The target was the DUF1636 domain-containing protein from Rhodobacterales.

Target sequence: MTNTPELRLLVCSTCRRECGSALEEAARVQVALAAAGIMAQVGEFACFGGCETPISIAVQAEGRASYVFSDLPPDWPEGDIAAFCRLYLDTPAGWIEDARPAGEIRFHLRARVPSLTKCD

Starting binder sequence: GSHRRTARRLHRLMVKMGRKAYRKGIELELNPAFIYNDLMNDPYNEELKKRFVEAGREIYEKFGKKASKEDAEELLRLIDAFAN

Structure prediction before any mutation:
């Protein structure tokens, strides 16, 4: 049996940053997710369509909603993202009703899309 | 129409002020970003409209006096415009 990541987190690689890089952000969040006991695939993705509100990240998993956060500063708190991801994995279908455990990142929601089972 | 544009402006100001409130240790029960997202995907839902207004009022009540005068006044104006 292959070990499948519990979720995938994507960091926008083309978003403008005053400092740092998507690679550095991905490395920081990978460490935070591992510290939270989450098996994640962390990578880069070219563009989420939020060019006027850089920086963007996305979180997705099989059978769960997909979330896009945007307008993140270069030093966005990877710990808040890790807390979001724990809540996400512990919530049925990933549809979070109370995002207070995610701290500041909860104010950065740009979009969320239900799982593929139905569009309503 | 005008309610959608007002909601967008209100959302932007609410998340700005909500982040500042959070950084100062002020507890907010309602999340304007999540409520706004739900509202835009179900715009005829009167309960979501009420919750969005409630989120704006919470930010005003808990953080409005600590925010800039300009932001606090604009927040109140946008809440009133959206609610009516």
């Amino acid at each position: 049996m292959t070990n499948t990541p519990e979720l995938r987190l994507l960091v926008c690689s083309t978003c403008r940053r005053e400092c740092g890089s998507a690679l550095e952000e991905a490395a920081r969040v990978q460490v935070a997710l591992a510290a939270a006991g989450i098996m994640a695939q962390v990578g880069e993705f070219a563009c989420f369509g939020g060019c006027e509100t850089p920086i963007s990240i996305a979180v997705q998993a099989e059978g769960r909603a997909s979330y896009v956060f945007s307008d993140l500063p270069p030093d966005w708190p990877e710990g808040d993202i890790a807390a979001f991801c724990r809540l996400y994995l512990d919530t049925p279908a990933g549809w979070i009703e109370d995002a207070r455990p995610a701290g500041e990142i909860r104010f950065h929601l740009r979009a969320r899309v239900p799982s593929l089972t139905k569009c309503d | 129409g005008s309610h959608r544009r007002t909601a967008r402006r209100l959302h932007r100001l609410m998340v700005k002020m909500g982040r500042k409130a959070y950084r100062k240790g002020i507890e907010l029960e309602l999340n304007p970003a999540f409520i706004y997202n739900d509202l835009m995907n179900d715009p005829y839902n009167e309960e979501l409209k009420k919750r969005f207004v409630e989120a704006g009022r919470e930010i005003y009540e808990k953080f409005g006096k600590k925010a800039s005068k300009e932001d606090a006044e604009e927040l109140l104006r946008l809440i009133d415009a959206f609610a009516n």

All structures and binding outcomes described here were predicted by computation, and none was measured.

## Design 1: N37V

The first change was N37V, in the binder's second helix, where the asparagine rested against target L109. It was predicted to strengthen binding, and this design became the current lead. Valine kept the contact with L109 and added contacts with target R110 and A111. A compact, nonpolar side chain probably suited this stretch better than an amide, which is costly to bury without a hydrogen-bonding partner.

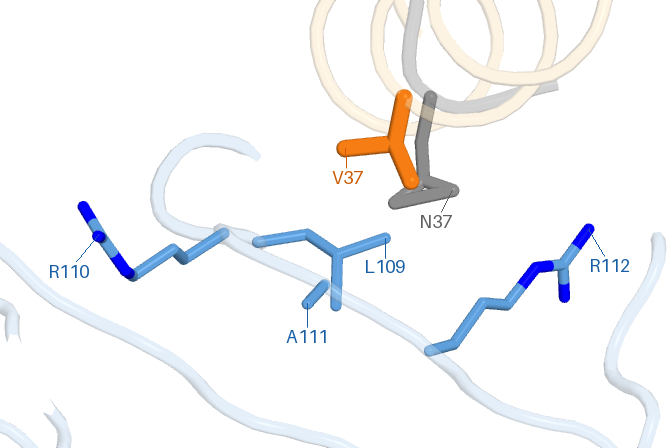
N37V beside target L109, R110, A111 and R112, with the old side chain in gray, the new one in orange and the target's residues in blue. Dashes in these pictures mark polar contacts in a single prediction; the description keeps to bonds found in a majority of the models.

## Design 2: Y22K, R23I, F34L and D38S

In the binder's first helix, Y22K replaced a ring lying against target G103, E104 and F107, and R23I removed a salt bridge to E104. In the second helix, F34L altered a side chain nestled among target Y67, A99, R106, L109 and R112, while D38S removed a salt bridge to R112. Together they were predicted to weaken binding greatly, and no reliable complex emerged. Losing aromatic packing and charge pairing on both helices was a plausible cause, but no single change could be blamed.

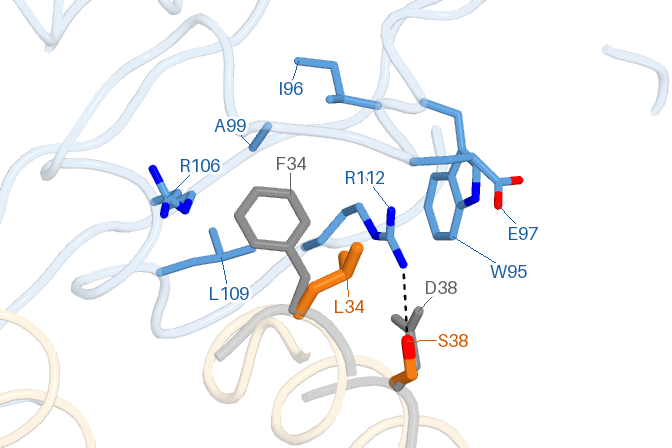
F34L and D38S, with target residues including I96, A99, R106, L109 and R112.

## Design 3: E27Q

Binder E27, in the loop between the first two helices, formed a salt bridge with target R106 in the current lead. With E27Q, predicted binding weakened. The glutamine made no lasting contact with the target. Since the two side chains are nearly the same size, the negative charge was probably what mattered beside this arginine-bearing surface.

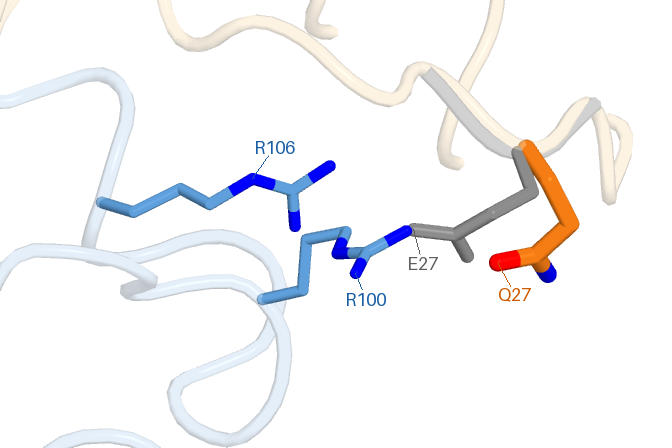
E27Q near target R100 and R106.

## Design 4: R19E, E27R, L28Y and F34V

R19E and E27R reversed the charges of binder residues paired with target E104 and R106, respectively. R19 also touched target F107, as did the loop leucine replaced in L28Y, and F34V shortened the side chain lying among target Y67, A99, R106, L109 and R112. The combination was predicted to weaken binding severely and could not be placed on the target with confidence. The reversals may have turned attraction into repulsion, although their effect could not be separated from that of the packing changes.

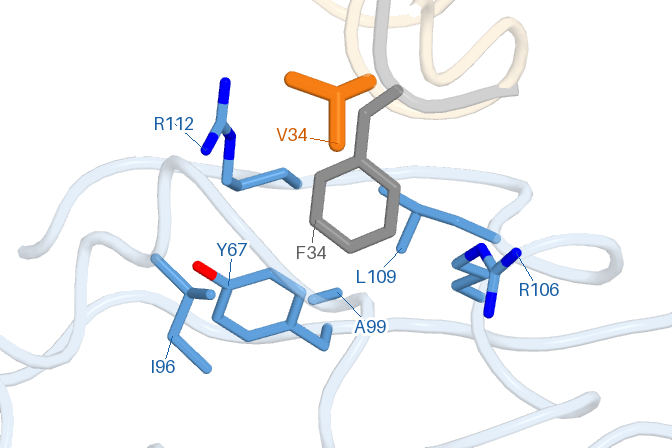
F34V among target Y67, I96, A99, R106, L109 and R112.

## Design 5: F34D

F34D changed only the binder phenylalanine that contacted target Y67, A99, R106, L109 and R112. This was enough to weaken predicted binding sharply, leaving no dependable model of the complex. The neighboring arginines might have seemed welcoming to aspartate, but their long side chains also offer surfaces for a ring to lie against. With the tyrosine, alanine and leucine, they probably formed a site that needed hydrophobic bulk more than a countercharge.

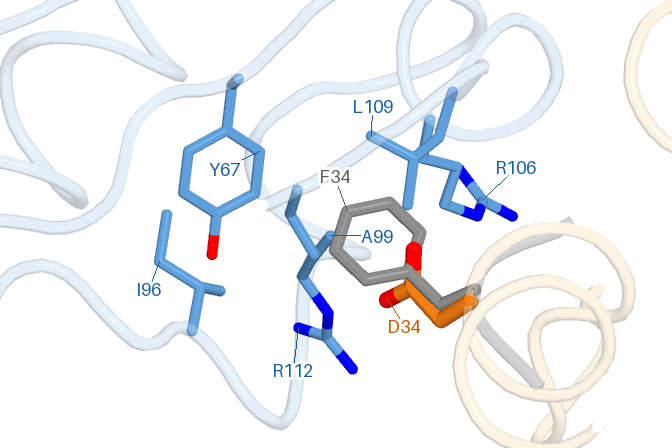
F34D with target Y67, I96, A99, R106, L109 and R112.

## Design 6: Y22H

Y22H put a smaller ring in the binder's first helix, where tyrosine met target G103, E104 and F107. The prediction was for stronger binding, and the design became the current lead, carrying N37V with it. Histidine touched the same target residues, while binder V37 lost its contact with target R110. The contacts did not explain the gain, though the smaller ring may have fitted more comfortably.

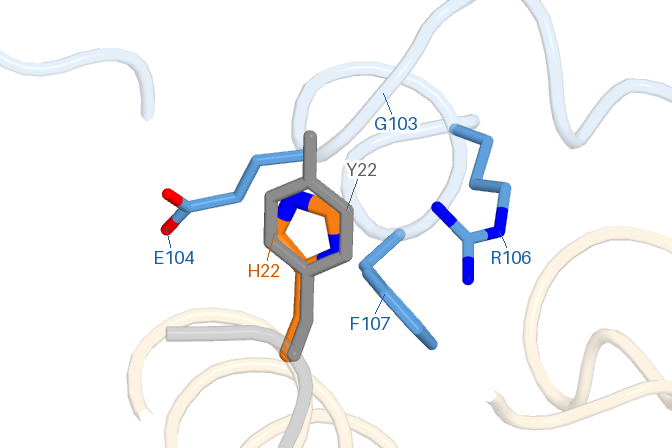
Y22H beside target G103, E104, R106 and F107.

## Design 7: R12N, G18A, M40Q and E74R

R12N, M40Q and E74R, in the binder's first, second and fourth helices, replaced residues with no persistent target contact. They came with G18A, at a first-helix glycine that only grazed target F107. The set was predicted to strengthen binding, so all four changes passed into the current lead.

A18 now sat against F107, and binder V37 regained target R110, while the other new residues stayed clear of the interface. Alanine's methyl group may have filled a small gap, and alanine also favors a helix more than glycine does. G18A was never tested alone, however, so the credit belonged to the group.

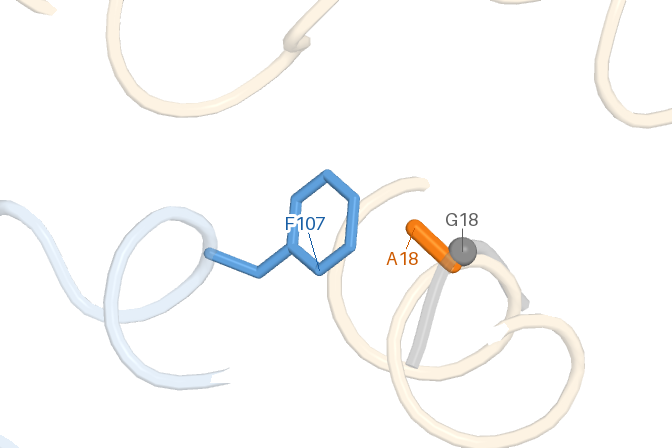
G18A next to target F107.

## Design 8: H22N, R23Y, L30S and N31E

H22N and R23Y replaced binder residues that held target E104, through a backbone hydrogen bond and a salt bridge, respectively. In the loop, L30S changed a leucine that brushed target F107, and N31E changed an asparagine that touched R106 and F107 and hydrogen-bonded to the R106 backbone. Binding was predicted to weaken substantially, with no trustworthy arrangement of the two chains. Disturbing polar anchors in both helix and loop could have accounted for this, but the individual costs were unresolved.

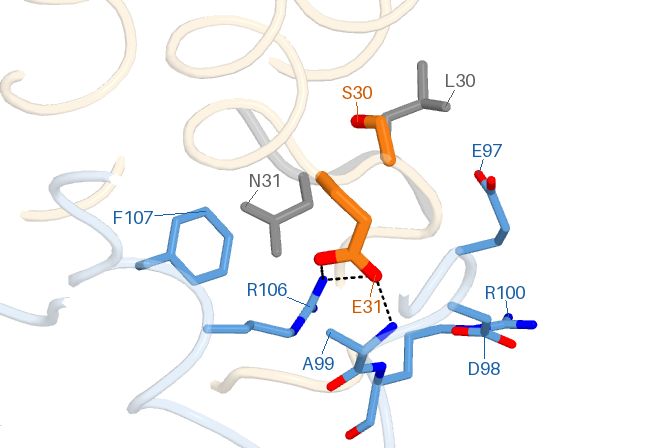
N31E and L30S, with target residues including D98, A99, R100, R106 and F107.

## Design 9: A33W

Binder A33 sat against target F107 near the start of the second helix. A33W was predicted to weaken binding by a wide margin. The tryptophan lay against target L109 instead of F107. Binder F34 gained target I96 but lost R106, and binder R19 and V37 lost their packing against target E104 and R110, respectively. Such scattered changes suggested that the large ring did not fit the alanine's space and shifted the whole binder.

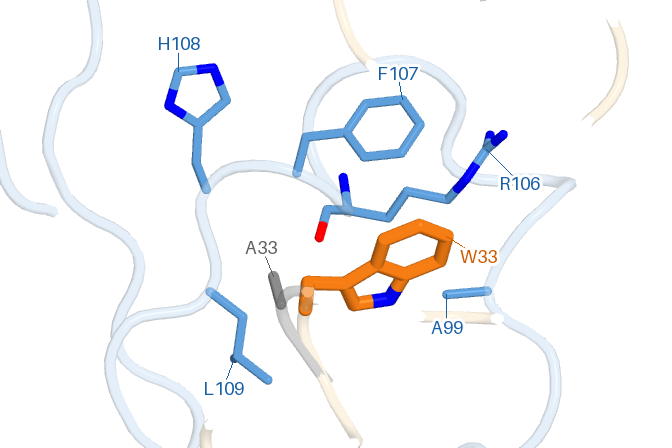
A33W with target A99, R106, F107, H108 and L109.

## Design 10: N31I

N31I put a nonpolar side chain in place of the binder's loop asparagine, which touched target R106 and F107 and hydrogen-bonded to the R106 backbone. A large weakening of binding was predicted. Isoleucine contacted target A99, R100 and R106, but its side chain could not make that hydrogen bond. Binder R19 also traded its salt bridge with target D71 for one with E104 and lost its bond to the F107 backbone. The asparagine probably helped set the binder's position in a way that extra packing could not.

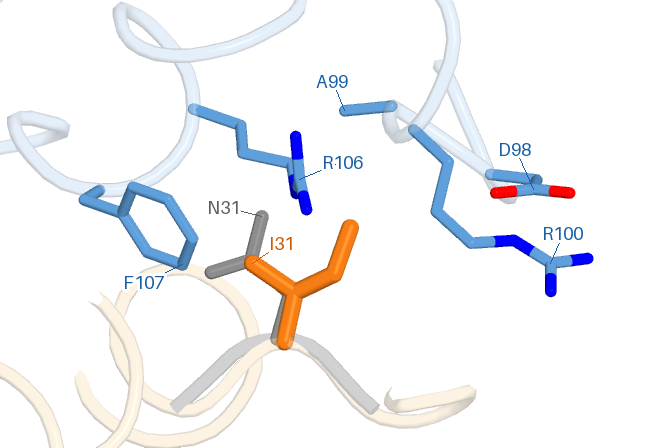
N31I near target D98, A99, R100, R106 and F107.

## Design 11: V37Q

V37Q returned an amide to the binder position where valine contacted target L109, R110 and A111. It was predicted to weaken binding. Glutamine kept L109 and hydrogen-bonded to the R110 backbone, and binder L28 gained a backbone hydrogen bond to target R106, but the packing against R110 and A111 was gone. As both asparagine and glutamine fared worse than valine, a close nonpolar fit seemed worth more here than a hydrogen bond.

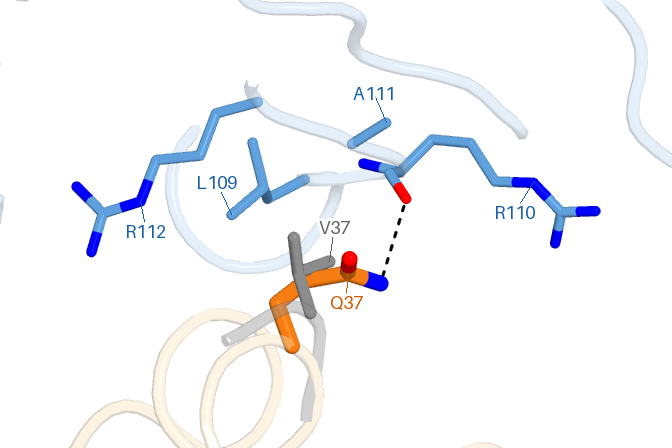
V37Q beside target L109, R110, A111 and R112.

## Design 12: N31D

N31D kept the shape of the binder asparagine that bonded to the target's R106 backbone and touched F107, but gave it a negative charge. Predicted binding weakened. Aspartate formed a salt bridge with R106 and a hydrogen bond to the A99 backbone, yet lay close to the like charge of target D98. The original backbone bond disappeared, as did hydrogen bonds from binder R19 and H22. Neither aspartate nor isoleucine has a side-chain hydrogen-bond donor, which suggested that the site favored asparagine's amide.

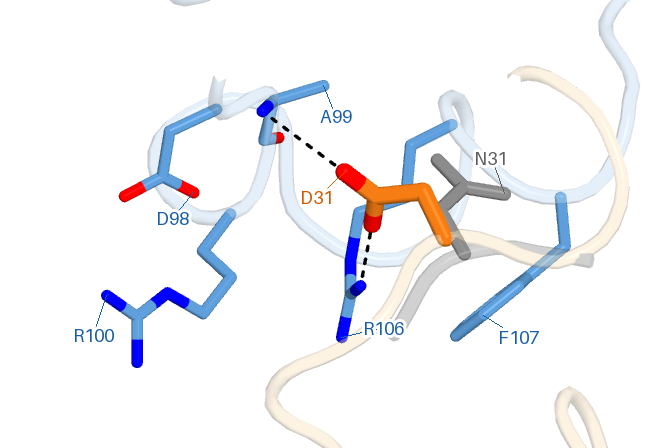
N31D with target D98, A99, R100, R106 and F107.

## Design 13: V15A

Binder V15, in the first helix, made only glancing contact with target F107. Trimming it with V15A was predicted to weaken binding. Alanine still skimmed F107, but binder R19, a helical turn away, lost its hydrogen bond to target H108. The valine may have helped position that arginine, although the contacts gave no firm explanation.

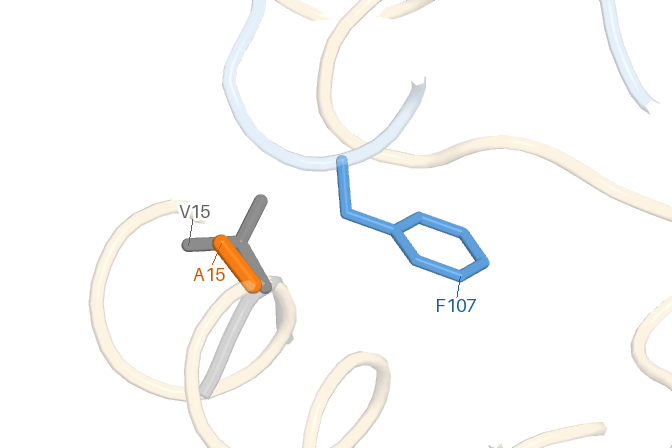
V15A near target F107.

## Design 14: L30Q

L30Q made a binder loop residue polar where leucine had only just reached target F107. Predicted binding was essentially unchanged, and the current lead was kept. Glutamine was equally peripheral, and a new backbone hydrogen bond between binder L28 and target R106 brought no evident benefit. This side chain apparently contributed little to the interface.

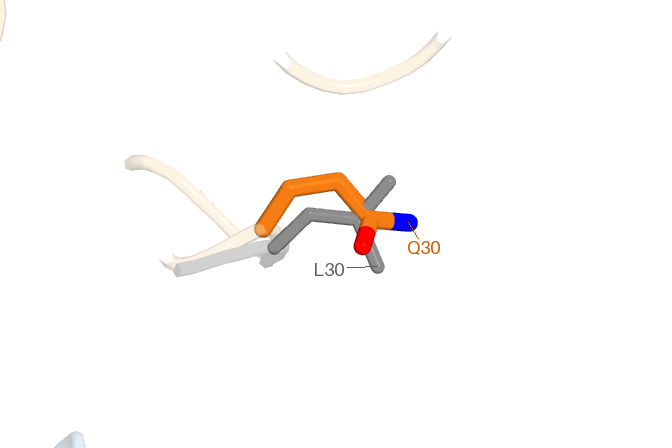
L30Q, with no target residue close enough to be drawn.

## Design 15: A18I

A18I enlarged the first-helix binder residue that rested directly on target F107. The change was predicted to weaken binding drastically, and no convincing bound structure was obtained. Glycine and alanine had both been accommodated here, so the likely problem was space. A branched isoleucine would tend to hold the helix away from F107 and disrupt the contacts around it.

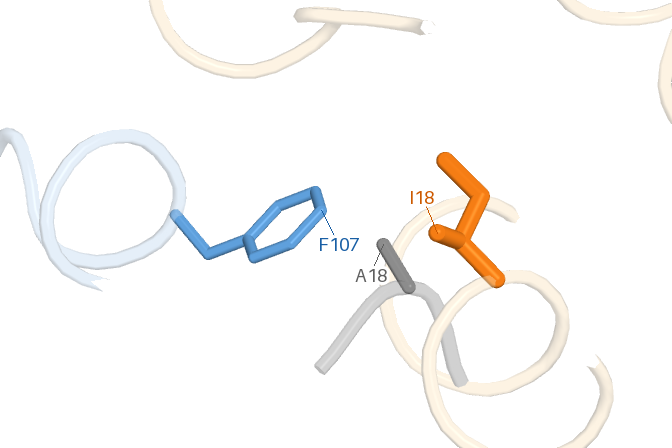
A18I beside target F107.

## Design 16: R19N

Binder R19 formed a salt bridge with target D71, lay along E104, F107 and H108, and hydrogen-bonded to H108 and the F107 backbone. Shortening it with R19N weakened predicted binding. Asparagine retained contact with F107 and a hydrogen bond to H108 but lost the rest, and binder R23 no longer lay against target E104. Arginine's length and positive charge probably let it span this patch as a short, neutral amide could not.

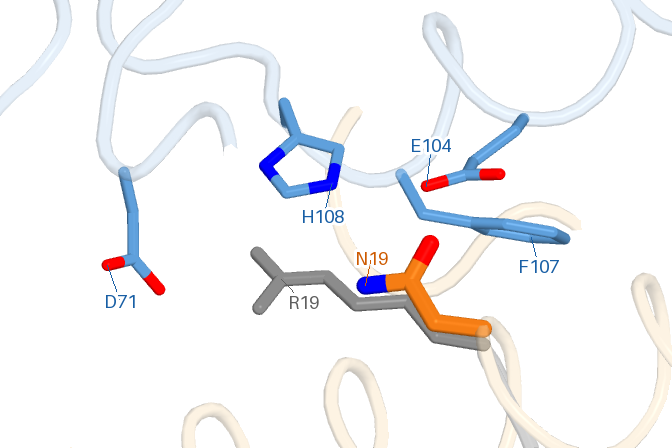
R19N with target D71, E104, F107 and H108.

## Design 17: R19K, P32Y, F34L and V37I

R19K replaced the binder arginine that linked target D71, F107 and H108. In the second helix, P32Y enlarged a residue touching target F107, F34L removed the ring among Y67, A99, R106, L109 and R112, and V37I lengthened the side chain against L109, R110 and A111. Much weaker binding was predicted, and the binder's placement was unreliable. Although most of these changes were conservative, the tyrosine may have crowded F107, or several small misfits may have added up.

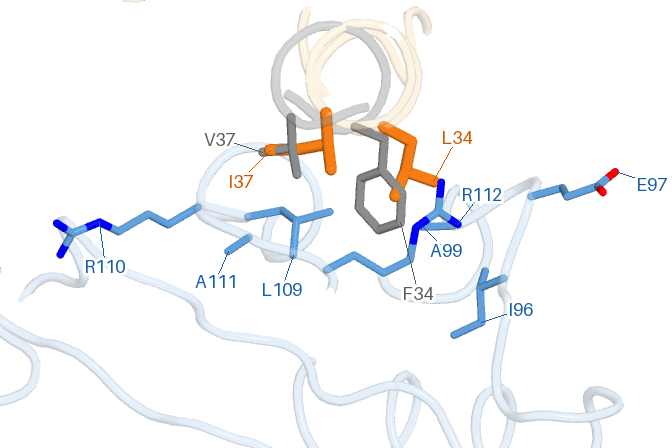
F34L and V37I, with target residues including I96, A99, L109, R110, A111 and R112.

## What the predictions favored

The best overall was design 7, which carried R12N, G18A, Y22H, N37V, M40Q and E74R. It had a confidently modelled interface and was predicted to bind much more strongly than the starting binder.

Final binder sequence: GSHRRTARRLHNLMVKMARKAHRKGIELELNPAFIYVDLQNDPYNEELKKRFVEAGREIYEKFGKKASKEDAERLLRLIDAFAN

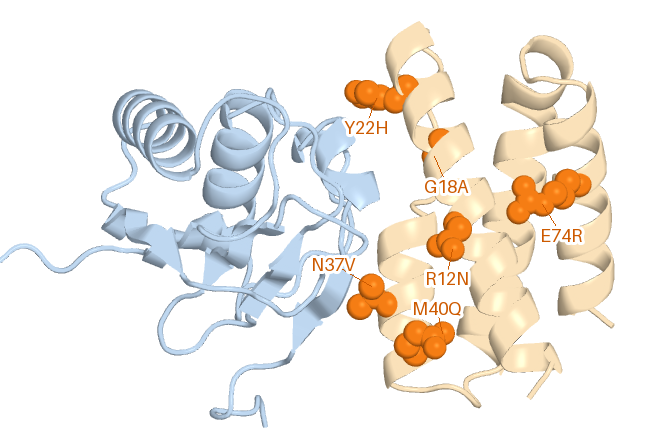
The whole final complex, with the target in pale blue, the binder in pale orange and side chains that differ from the start as orange spheres.

The predictions favored a close fit around target F107, surrounded by binder A18, R19, L28, N31, P32 and A33. Small side chains suited positions 18 and 33, while valine did better than alanine at 15. Beside target L109, they favored hydrophobic packing, with phenylalanine at binder position 34 and valine rather than an amide at 37. Every design that replaced F34 fared far worse, though only aspartate was tested alone.

The preferred polar residues on the binder were arginine at 19, reaching target D71 and H108; histidine at 22, against target G103 and E104; and asparagine at 31, bonded to the target's R106 backbone. Glutamate was favored at 27, pairing with target R106 earlier and R100 in the final model. Binder R23 and D38 kept their salt bridges to target E104 and R112, but neither was tested separately. Position 30 tolerated glutamine.

Above all, the predictions argued against adding bulk beside target F107, putting aspartate in the site occupied by binder F34, and giving up the backbone hydrogen bond of binder N31 for extra packing or a salt bridge.